The target was an XRE family transcriptional regulator from Pseudomonas.

Target sequence: MRHLVITGFYPDEKQDDSLQFELAVKDYELNQALAQLTESKTLEELEPGELELTEHQVRQVADLLKIDFPDGLEYFIGARAGA

Starting minibinder sequence: MSEEKLEALFKRIKRQLKVIKQRPREEITDEEIEAYVRAAMRQGGVDVNNREVFTLLYDYLKDEVEEYYKLVN

Structure prediction before any mutation:
Amino acid sequence: MRHLVITGFYPDEKQDDSLQFELAVKDYELNQALAQLTESKTLEELEPGELELTEHQVRQVADLLKIDFPDGLEYFIGARAGA
Amino acid sequence: MSEEKLEALFKRIKRQLKVIKQRPREEITDEEIEAYVRAAMRQGGVDVNNREVFTLLYDYLKDEVEEYYKLVN
């Protein structure tokens, strides 16, 4: 089953490419809400790949998931599906 | 298209490459590479149907992915 994963990385200026934040969203209804919020699509309509989240979207996602995203990171969201 | 805009697109691709490197090679299909490129173009304000820009970014990203996974596989 497809699900969305949010990843966070330092900006390029830090010269550190290691993964700083990772959250896999397992709940189906939350995944549908995330797909709608970020791309105005259903989870099933999402293309493969990663979308870089805007600052506004990060706040919206934080409110939806009821979590805090660490400051100073750049965030991506993407679907994980088997090959 | 300006050089500044093109440079920004390559920066977006480099950031996406960080995410790609976290995934197993088997999950990174040519179709998915295309999707990464389209996402970068959309976020950079470039028409995803611009064949010249798409091909340039796709060739770059595909080469980087293949080089990386040759070293780790």

All structures and binding effects described here were computed, and none were measured.

## Mutant 1

Binder Lys21 to Arg and Gln22 to Lys, in helix 1, were combined with Arg23 to Tyr in the following loop. Lys21 had no lasting contact, Gln22 rested on target Phe9, and Arg23 lay against the like-charged target Arg80. Think of the set as neutral for predicted binding.

Arg21 grazed target Asp17, Lys22 formed a salt bridge with target Glu22, and Tyr23 stayed against Arg80. The new bridge may only have offset the lost Phe9 contact. The starting design remained the parent sequence.

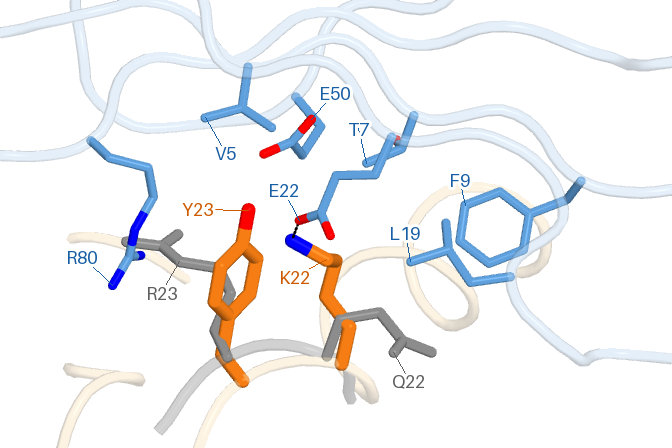
Gln22 to Lys and Arg23 to Tyr near target Phe9, Glu22 and Arg80, with old side chains gray, new ones orange and target residues blue. Each close-up shows one of several predicted models, with close polar atoms joined by dashes; a bond that most other predictions lack is treated as absent in the text.

## Mutant 2

Ala39 to Ser changed a helix 2 residue that brushed target Glu50. The mutation was predicted to leave the binder about as potent at binding as the parent sequence, and was not kept. Serine hydrogen-bonded to the Glu50 backbone, perhaps just repaying the cost of taking its hydroxyl out of water.

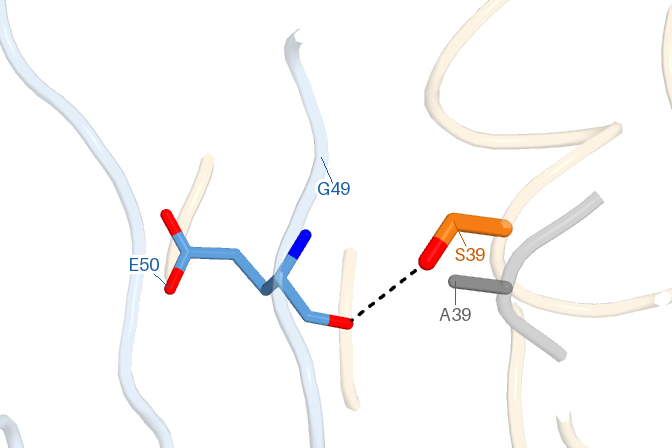
Ala39 to Ser beside target Gly49 and Glu50.

## Mutant 3

Arg12 to Lys and Arg15 to Tyr altered helix 1. Both arginines had salt bridges to target Glu52, and Arg15 also paired with target Glu74 and leaned on Phe76. The modelled outcome was no real change in binding, and both arginines stayed.

Lys12 had no stable partner, while Tyr15 lay against Glu74 and Phe76 and hydrogen-bonded to Glu74. These contacts may have compensated for the lost charge pairs.

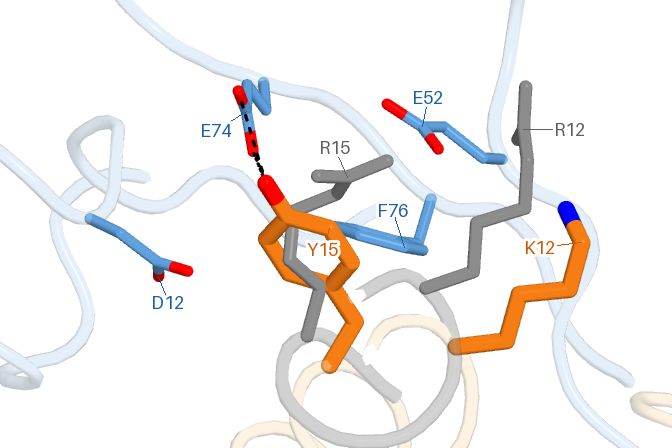
Arg15 to Tyr and Arg12 to Lys near target Glu52, Glu74 and Phe76.

## Mutant 4

Ala35 to Gly removed a helix 2 methyl group that sat against target Pro48. For binding to the target, the prediction was favorable, and this mutant became the parent sequence.

Gly35 only skimmed target Pro48 and Gly49, and binder Lys18 lost its salt bridge to target Asp17. These losses did not explain the gain, though the helix may have fitted the target loop more easily without a side chain here.

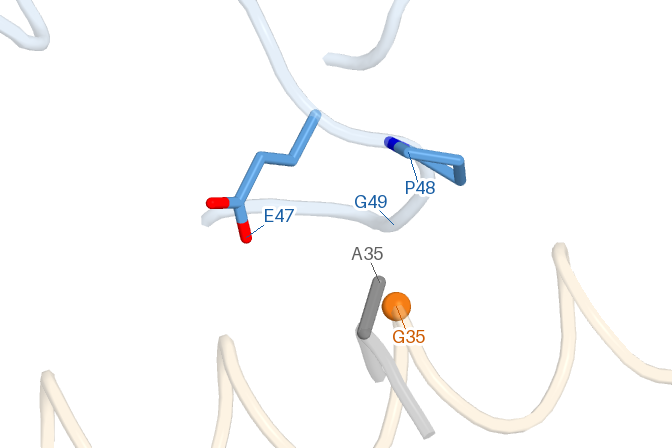
Ala35 to Gly facing target Glu47, Pro48 and Gly49.

## Mutant 5

Glu27 to Gln, in the binder's loop, accompanied Gly35 to Asn. Glu27 had lightly touched target Arg80, as Gly35 had target Pro48 and Gly49. Weaker binding was computed for the pair, which was dropped.

Gln27 lost touch with the target and Asn35 pressed on Pro48. Renewed bulk at position 35 or the lost negative charge could have been responsible.

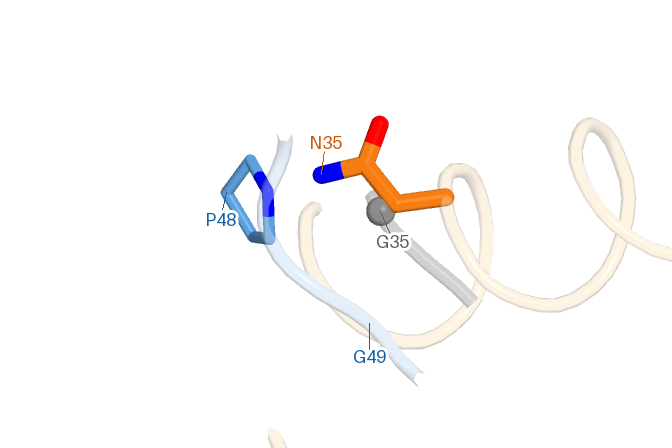
Gly35 to Asn beside target Pro48 and Gly49.

## Mutant 6

Arg23 to Glu reversed the charge of the loop residue lying against target Arg80. Think of it as a large downgrade to predicted binding, so the parent sequence stood.

The binder could not be placed reliably, leaving no contacts to interpret. Although glutamate could in principle attract Arg80, it may have given up useful packing or been repelled by the target's many acidic residues.

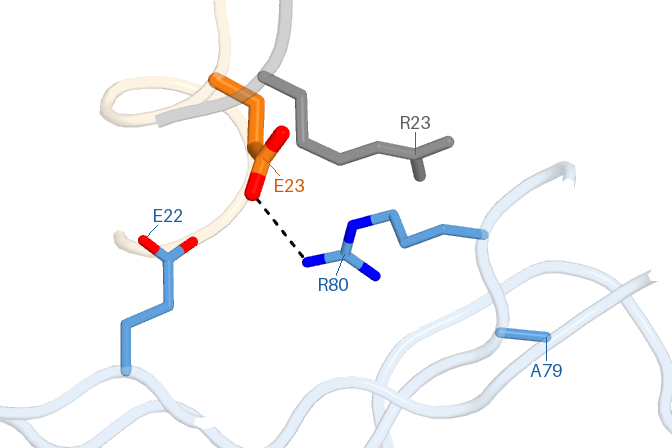
Arg23 to Glu with target Glu22, Ala79 and Arg80.

## Mutant 7

Gln22 to Trp came with Gln43 to Leu in helix 2. Gln22 had contacted target Phe9 and Leu19, while Gln43 lay on target Leu51 and Glu52 and hydrogen-bonded to the Glu52 backbone. The pair was predicted to make binding less potent and was discarded.

Trp22 added contact with target Ser18 and a hydrogen bond to the Asp17 backbone, whereas Leu43 retained only Leu51. Losing the glutamine's backbone bond may have outweighed anything the ring added.

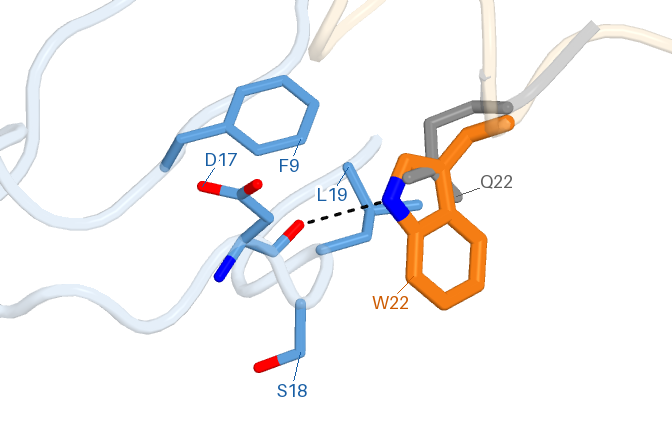
Gln22 to Trp among target Phe9, Asp17, Ser18 and Leu19.

## Mutant 8

Tyr36 to His and Arg42 to Asn both fell in helix 2. Tyr36 had covered target Gly49 and Glu50, and Arg42 had salt bridges to target Glu39 and Glu47. The expected outcome was a loss of binding, and neither mutation was kept.

His36 preserved its contacts and added a hydrogen bond to the Glu50 backbone, but Asn42 held no partner. The missing salt bridges were the likelier cause.

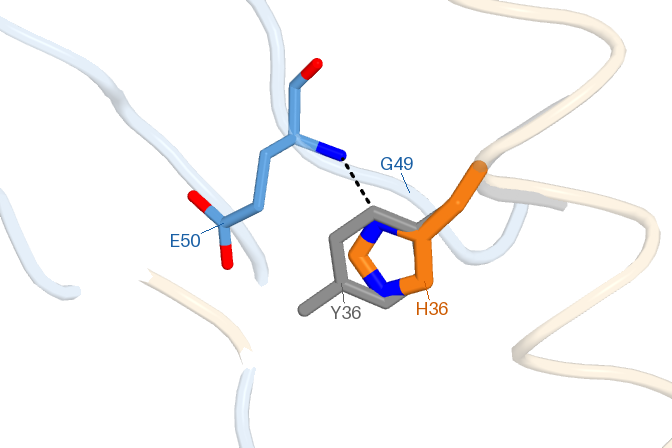
Tyr36 to His over target Gly49 and Glu50.

## Mutant 9

Arg23 to Thr was paired with Glu31 to Lys in helix 2. Arg23 had rested on target Arg80, and Glu31 had grazed target Pro48. The predicted effect on binding was unfavorable, leaving the parent sequence unchanged.

Lys31 still grazed Pro48, while Thr23 scarcely reached Arg80. Threonine may have been too short, although its effect was not isolated.

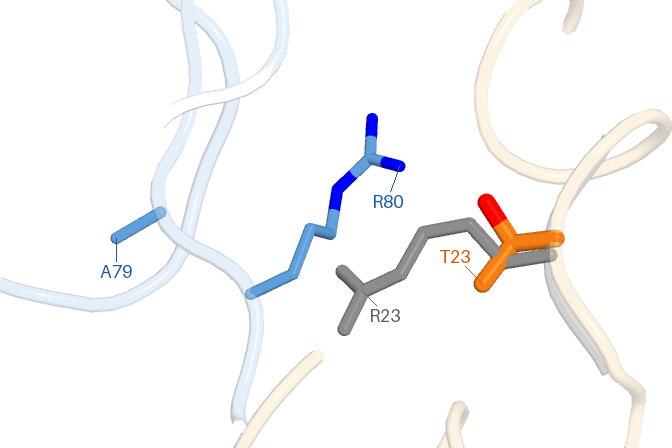
Arg23 to Thr near target Ala79 and Arg80.

## Mutant 10

Glu32 to Asn neutralized a helix 2 residue in faint contact with target Pro48 and Gly49. The computation gave weaker binding, so Glu32 stayed.

Asn32 settled onto Pro48, and binder Arg42 came close to target Lys41. Repulsion between those positive charges may have contributed.

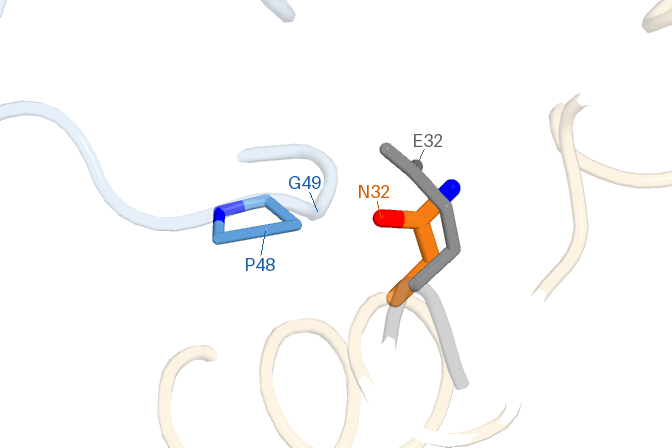
Glu32 to Asn beside target Pro48 and Gly49.

## Mutant 11

Arg23 to Phe and Arg42 to Glu were joined by Leu57 to Ala in helix 3. Arg23 had leaned on target Arg80, Arg42 had paired with target Glu39 and Glu47, and Leu57 had no persistent target contact. Think of the trio as a predicted downgrade to binding, and none of it was carried forward.

Phe23 only brushed Arg80, and neither Glu42 nor Ala57 engaged the target. An acid facing two glutamates plausibly hurt, though shortening Leu57 might also have loosened the binder's fold.

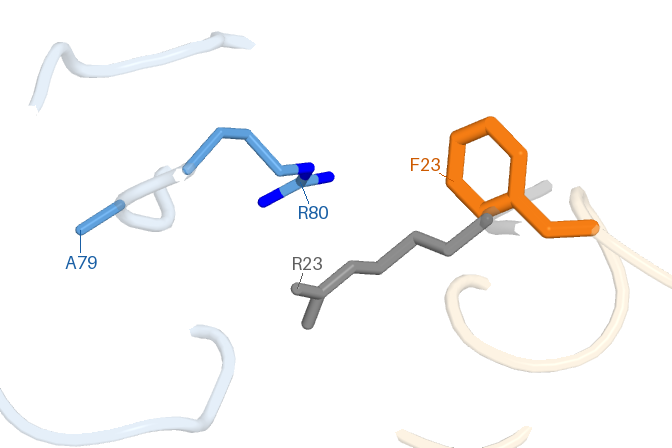
Arg23 to Phe near target Ala79 and Arg80.

## Mutant 12

Gly35 to Pro replaced the residue skimming target Pro48 and Gly49. In the model it rendered the binder less potent at binding than the parent sequence, which was retained.

Pro35 sat against Pro48, and the contacts of binder Arg15, Gln16 and Gln43 shifted. Proline can distort a helix, and the result also fitted the idea that this spot had little room for a side chain.

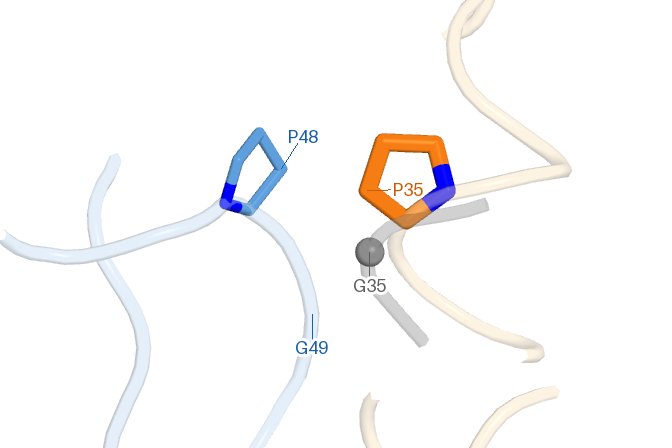
Gly35 to Pro facing target Pro48 and Gly49.

## Mutant 13

Lys11 to Tyr, in helix 1, was made with Tyr36 to Gln. Lys11 had no regular partner, and Tyr36 lay over target Gly49 and Glu50. The predicted outcome was a gain in binding, and both mutations entered the parent sequence.

Tyr11 rested against target Asp12 and hydrogen-bonded to it. Gln36 kept the old contacts and bonded to the Glu50 backbone, while binder Ala39 settled on Gly49. Either new hydrogen bond could have helped.

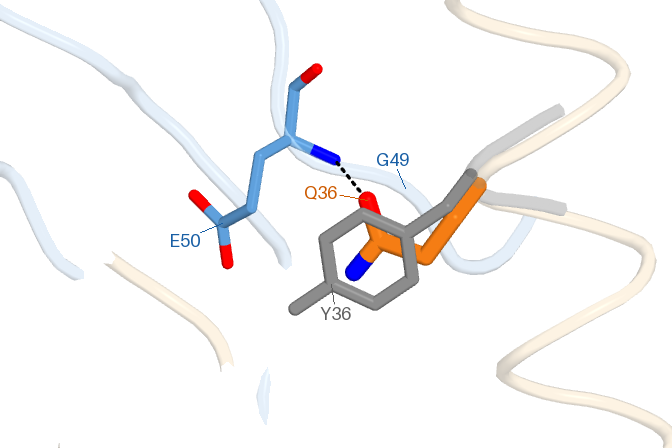
Tyr36 to Gln over target Gly49 and Glu50.

## Mutant 14

Gln36 to Tyr was combined with Arg42 to Ile. Gln36 had contacted target Gly49 and Glu50, including the backbone bond, and Arg42 had bridged to target Glu39 and Glu47. Toward the target, the pair was modelled as unfavorable and was dropped.

Tyr36 lacked the backbone bond, Ile42 made no lasting contact, and binder Gln43 lost its bond to target Glu52. Every mutant lacking Arg42 had fared worse, suggesting that its charge mattered, though it was never changed alone.

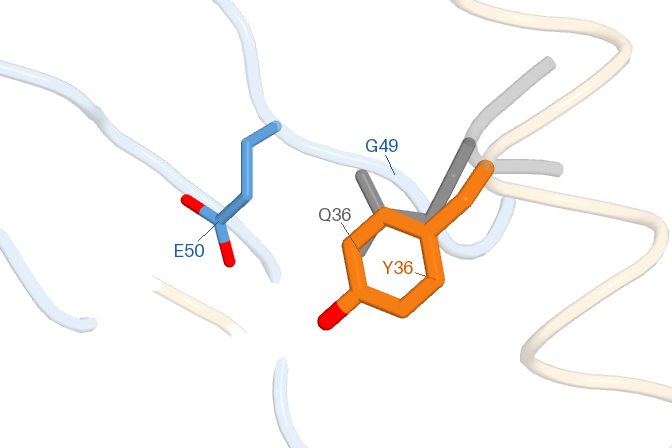
Gln36 to Tyr beside target Gly49 and Glu50.

## Mutant 15

Arg23 to Phe, on its own this time, replaced the residue lying on target Arg80. Computed binding was essentially unaltered, and the parent sequence stood.

Phe23 nestled against target Glu50 and Arg80. Removing the like charge brought no clear benefit, so packing here probably mattered more than that repulsion.

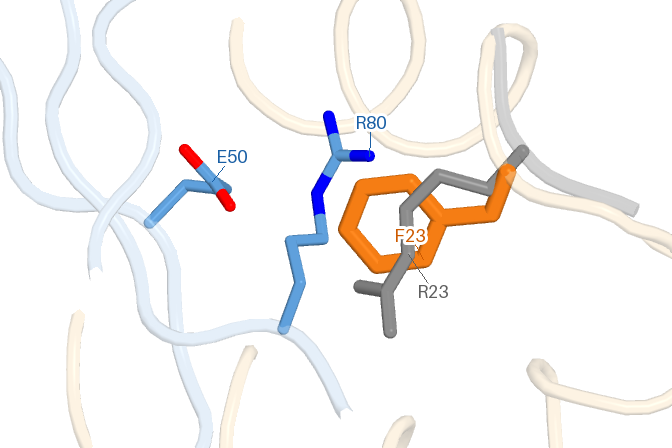
Arg23 to Phe near target Glu50 and Arg80.

## Mutant 16

Gln36 to Phe removed the amide that lay on target Gly49 and Glu50 and bonded to the latter's backbone. Think of it as a downgrade to modelled binding, so Gln36 stayed.

Phe36 contacted target Pro48 and Gly49 instead. A side chain with no polar group may have suited this stretch of backbone poorly.

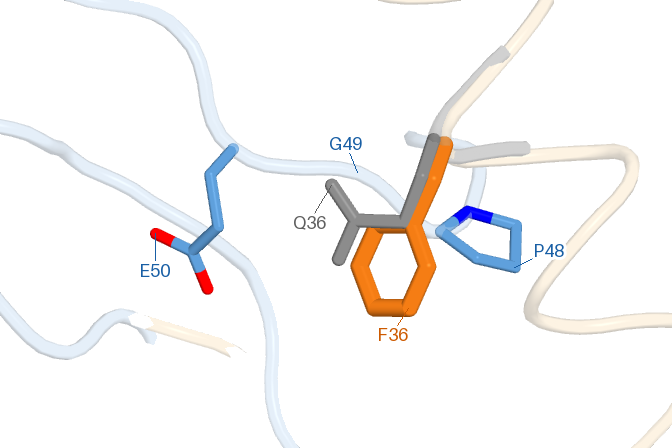
Gln36 to Phe along target Pro48, Gly49 and Glu50.

## Mutant 17

Gln22 to His, Arg23 to Phe and Ala39 to Ser were made together. On the target, Gln22 had touched Phe9 and Leu19, Arg23 had touched Arg80, and Ala39 had touched Gly49. The set was predicted to make the binder more potent at binding, and it became the parent sequence.

His22 added target Ser18 and a hydrogen bond to the Asp17 backbone. Phe23 lay on Arg80, Ser39 skimmed target Pro48 through Glu50, and binder Glu27 and Arg15 gained salt bridges to target Arg80 and Asp12, respectively. Phe23 and Ser39 had each been neutral alone, which hinted at His22 or a joint effect.

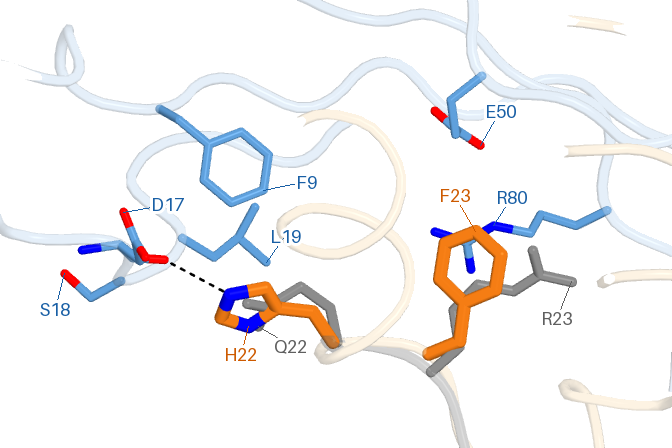
Gln22 to His and Arg23 to Phe among target Phe9, Asp17, Ser18, Leu19 and Arg80.

## Mutant 18

Phe23 to Thr and Glu27 to Asp shortened two loop residues that held target Arg80, by packing and by a salt bridge, respectively. The computed outcome was a large loss of binding, and neither was kept.

Thr23 hardly reached Arg80, and Asp27 had no stable contact despite keeping its charge. Reach therefore seemed important in this loop.

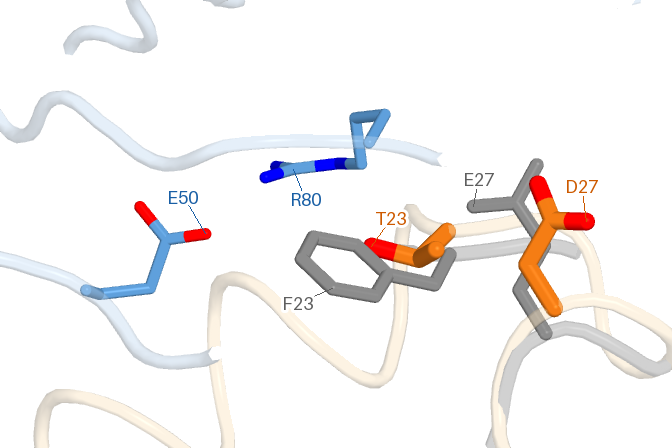
Phe23 to Thr and Glu27 to Asp near target Glu50 and Arg80.

## Mutant 19

Leu17 to Phe, in helix 1, accompanied Gln36 to Tyr. Leu17 had no sustained target contact, while Gln36 touched target Gly49 and bonded to the Glu50 backbone. The prediction for binding was favorable, and both were adopted.

Phe17 also stayed off the target, and Tyr36 lay on target Pro48 and Gly49 without the backbone bond. Binder Gln16 and Lys18 gained packing against target Glu50 and Phe76, respectively, and binder Lys21 formed a salt bridge with target Asp17. Phe17 may have repositioned helix 1, but the two mutations' effects could not be separated.

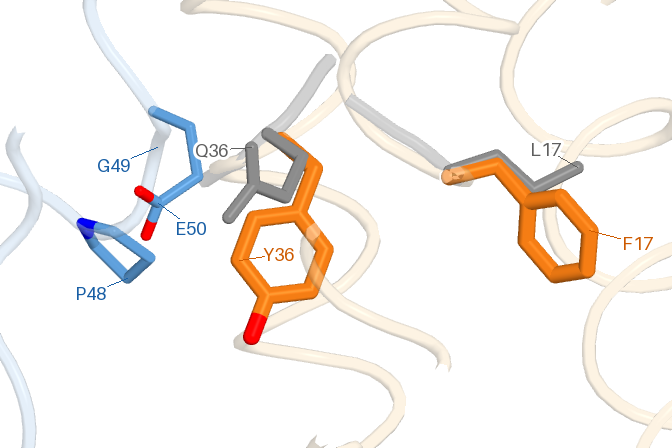
Gln36 to Tyr and Leu17 to Phe with target Pro48, Gly49 and Glu50.

## What the predictions favored

Mutant 19 was the best design overall, with far better predicted binding than the start and a confidently modelled interface. It carried Lys11 to Tyr, Leu17 to Phe, Gln22 to His, Arg23 to Phe, Ala35 to Gly and Ala39 to Ser.

Final sequence: MSEEKLEALFYRIKRQFKVIKHFPREEITDEEIEGYVRSAMRQGGVDVNNREVFTLLYDYLKDEVEEYYKLVN

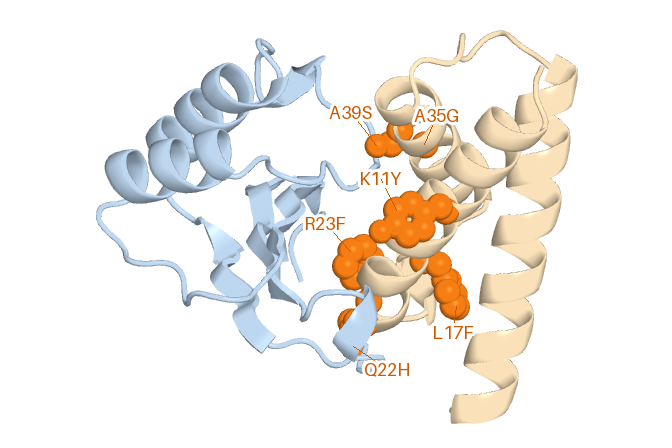
The final complex, with the target pale blue, the binder pale orange and side chains that differ from the start as orange spheres.

The predictions favored positive side chains facing the target's acids: binder Arg15 at Asp12, Glu52 and Glu74, Lys18 at Asp12, Lys21 at Asp17, and Arg38 and Arg42 at Glu47. Binder Lys18 and Val19 covered target Phe9 and Phe76. Polar binder residues Gln16, His22 and Gln43 bonded to the backbone of target loops, and Tyr11 bonded to target Asp12. Several of these positions were never varied, so their roles rested on modelled contacts alone.

Near target Arg80, the predictions favored a large residue such as Phe at binder position 23, with Glu at 27. Opposite target Pro48 and Gly49, they favored Gly at 35, Glu at 32, and a side chain with a polar group, Tyr or Gln, at 36. Single mutations argued against Glu23, Asn32, Pro35 and Phe36 in the binder. Combined mutations argued, less directly, against shortening positions 23 and 27, replacing Arg42, or making position 43 nonpolar.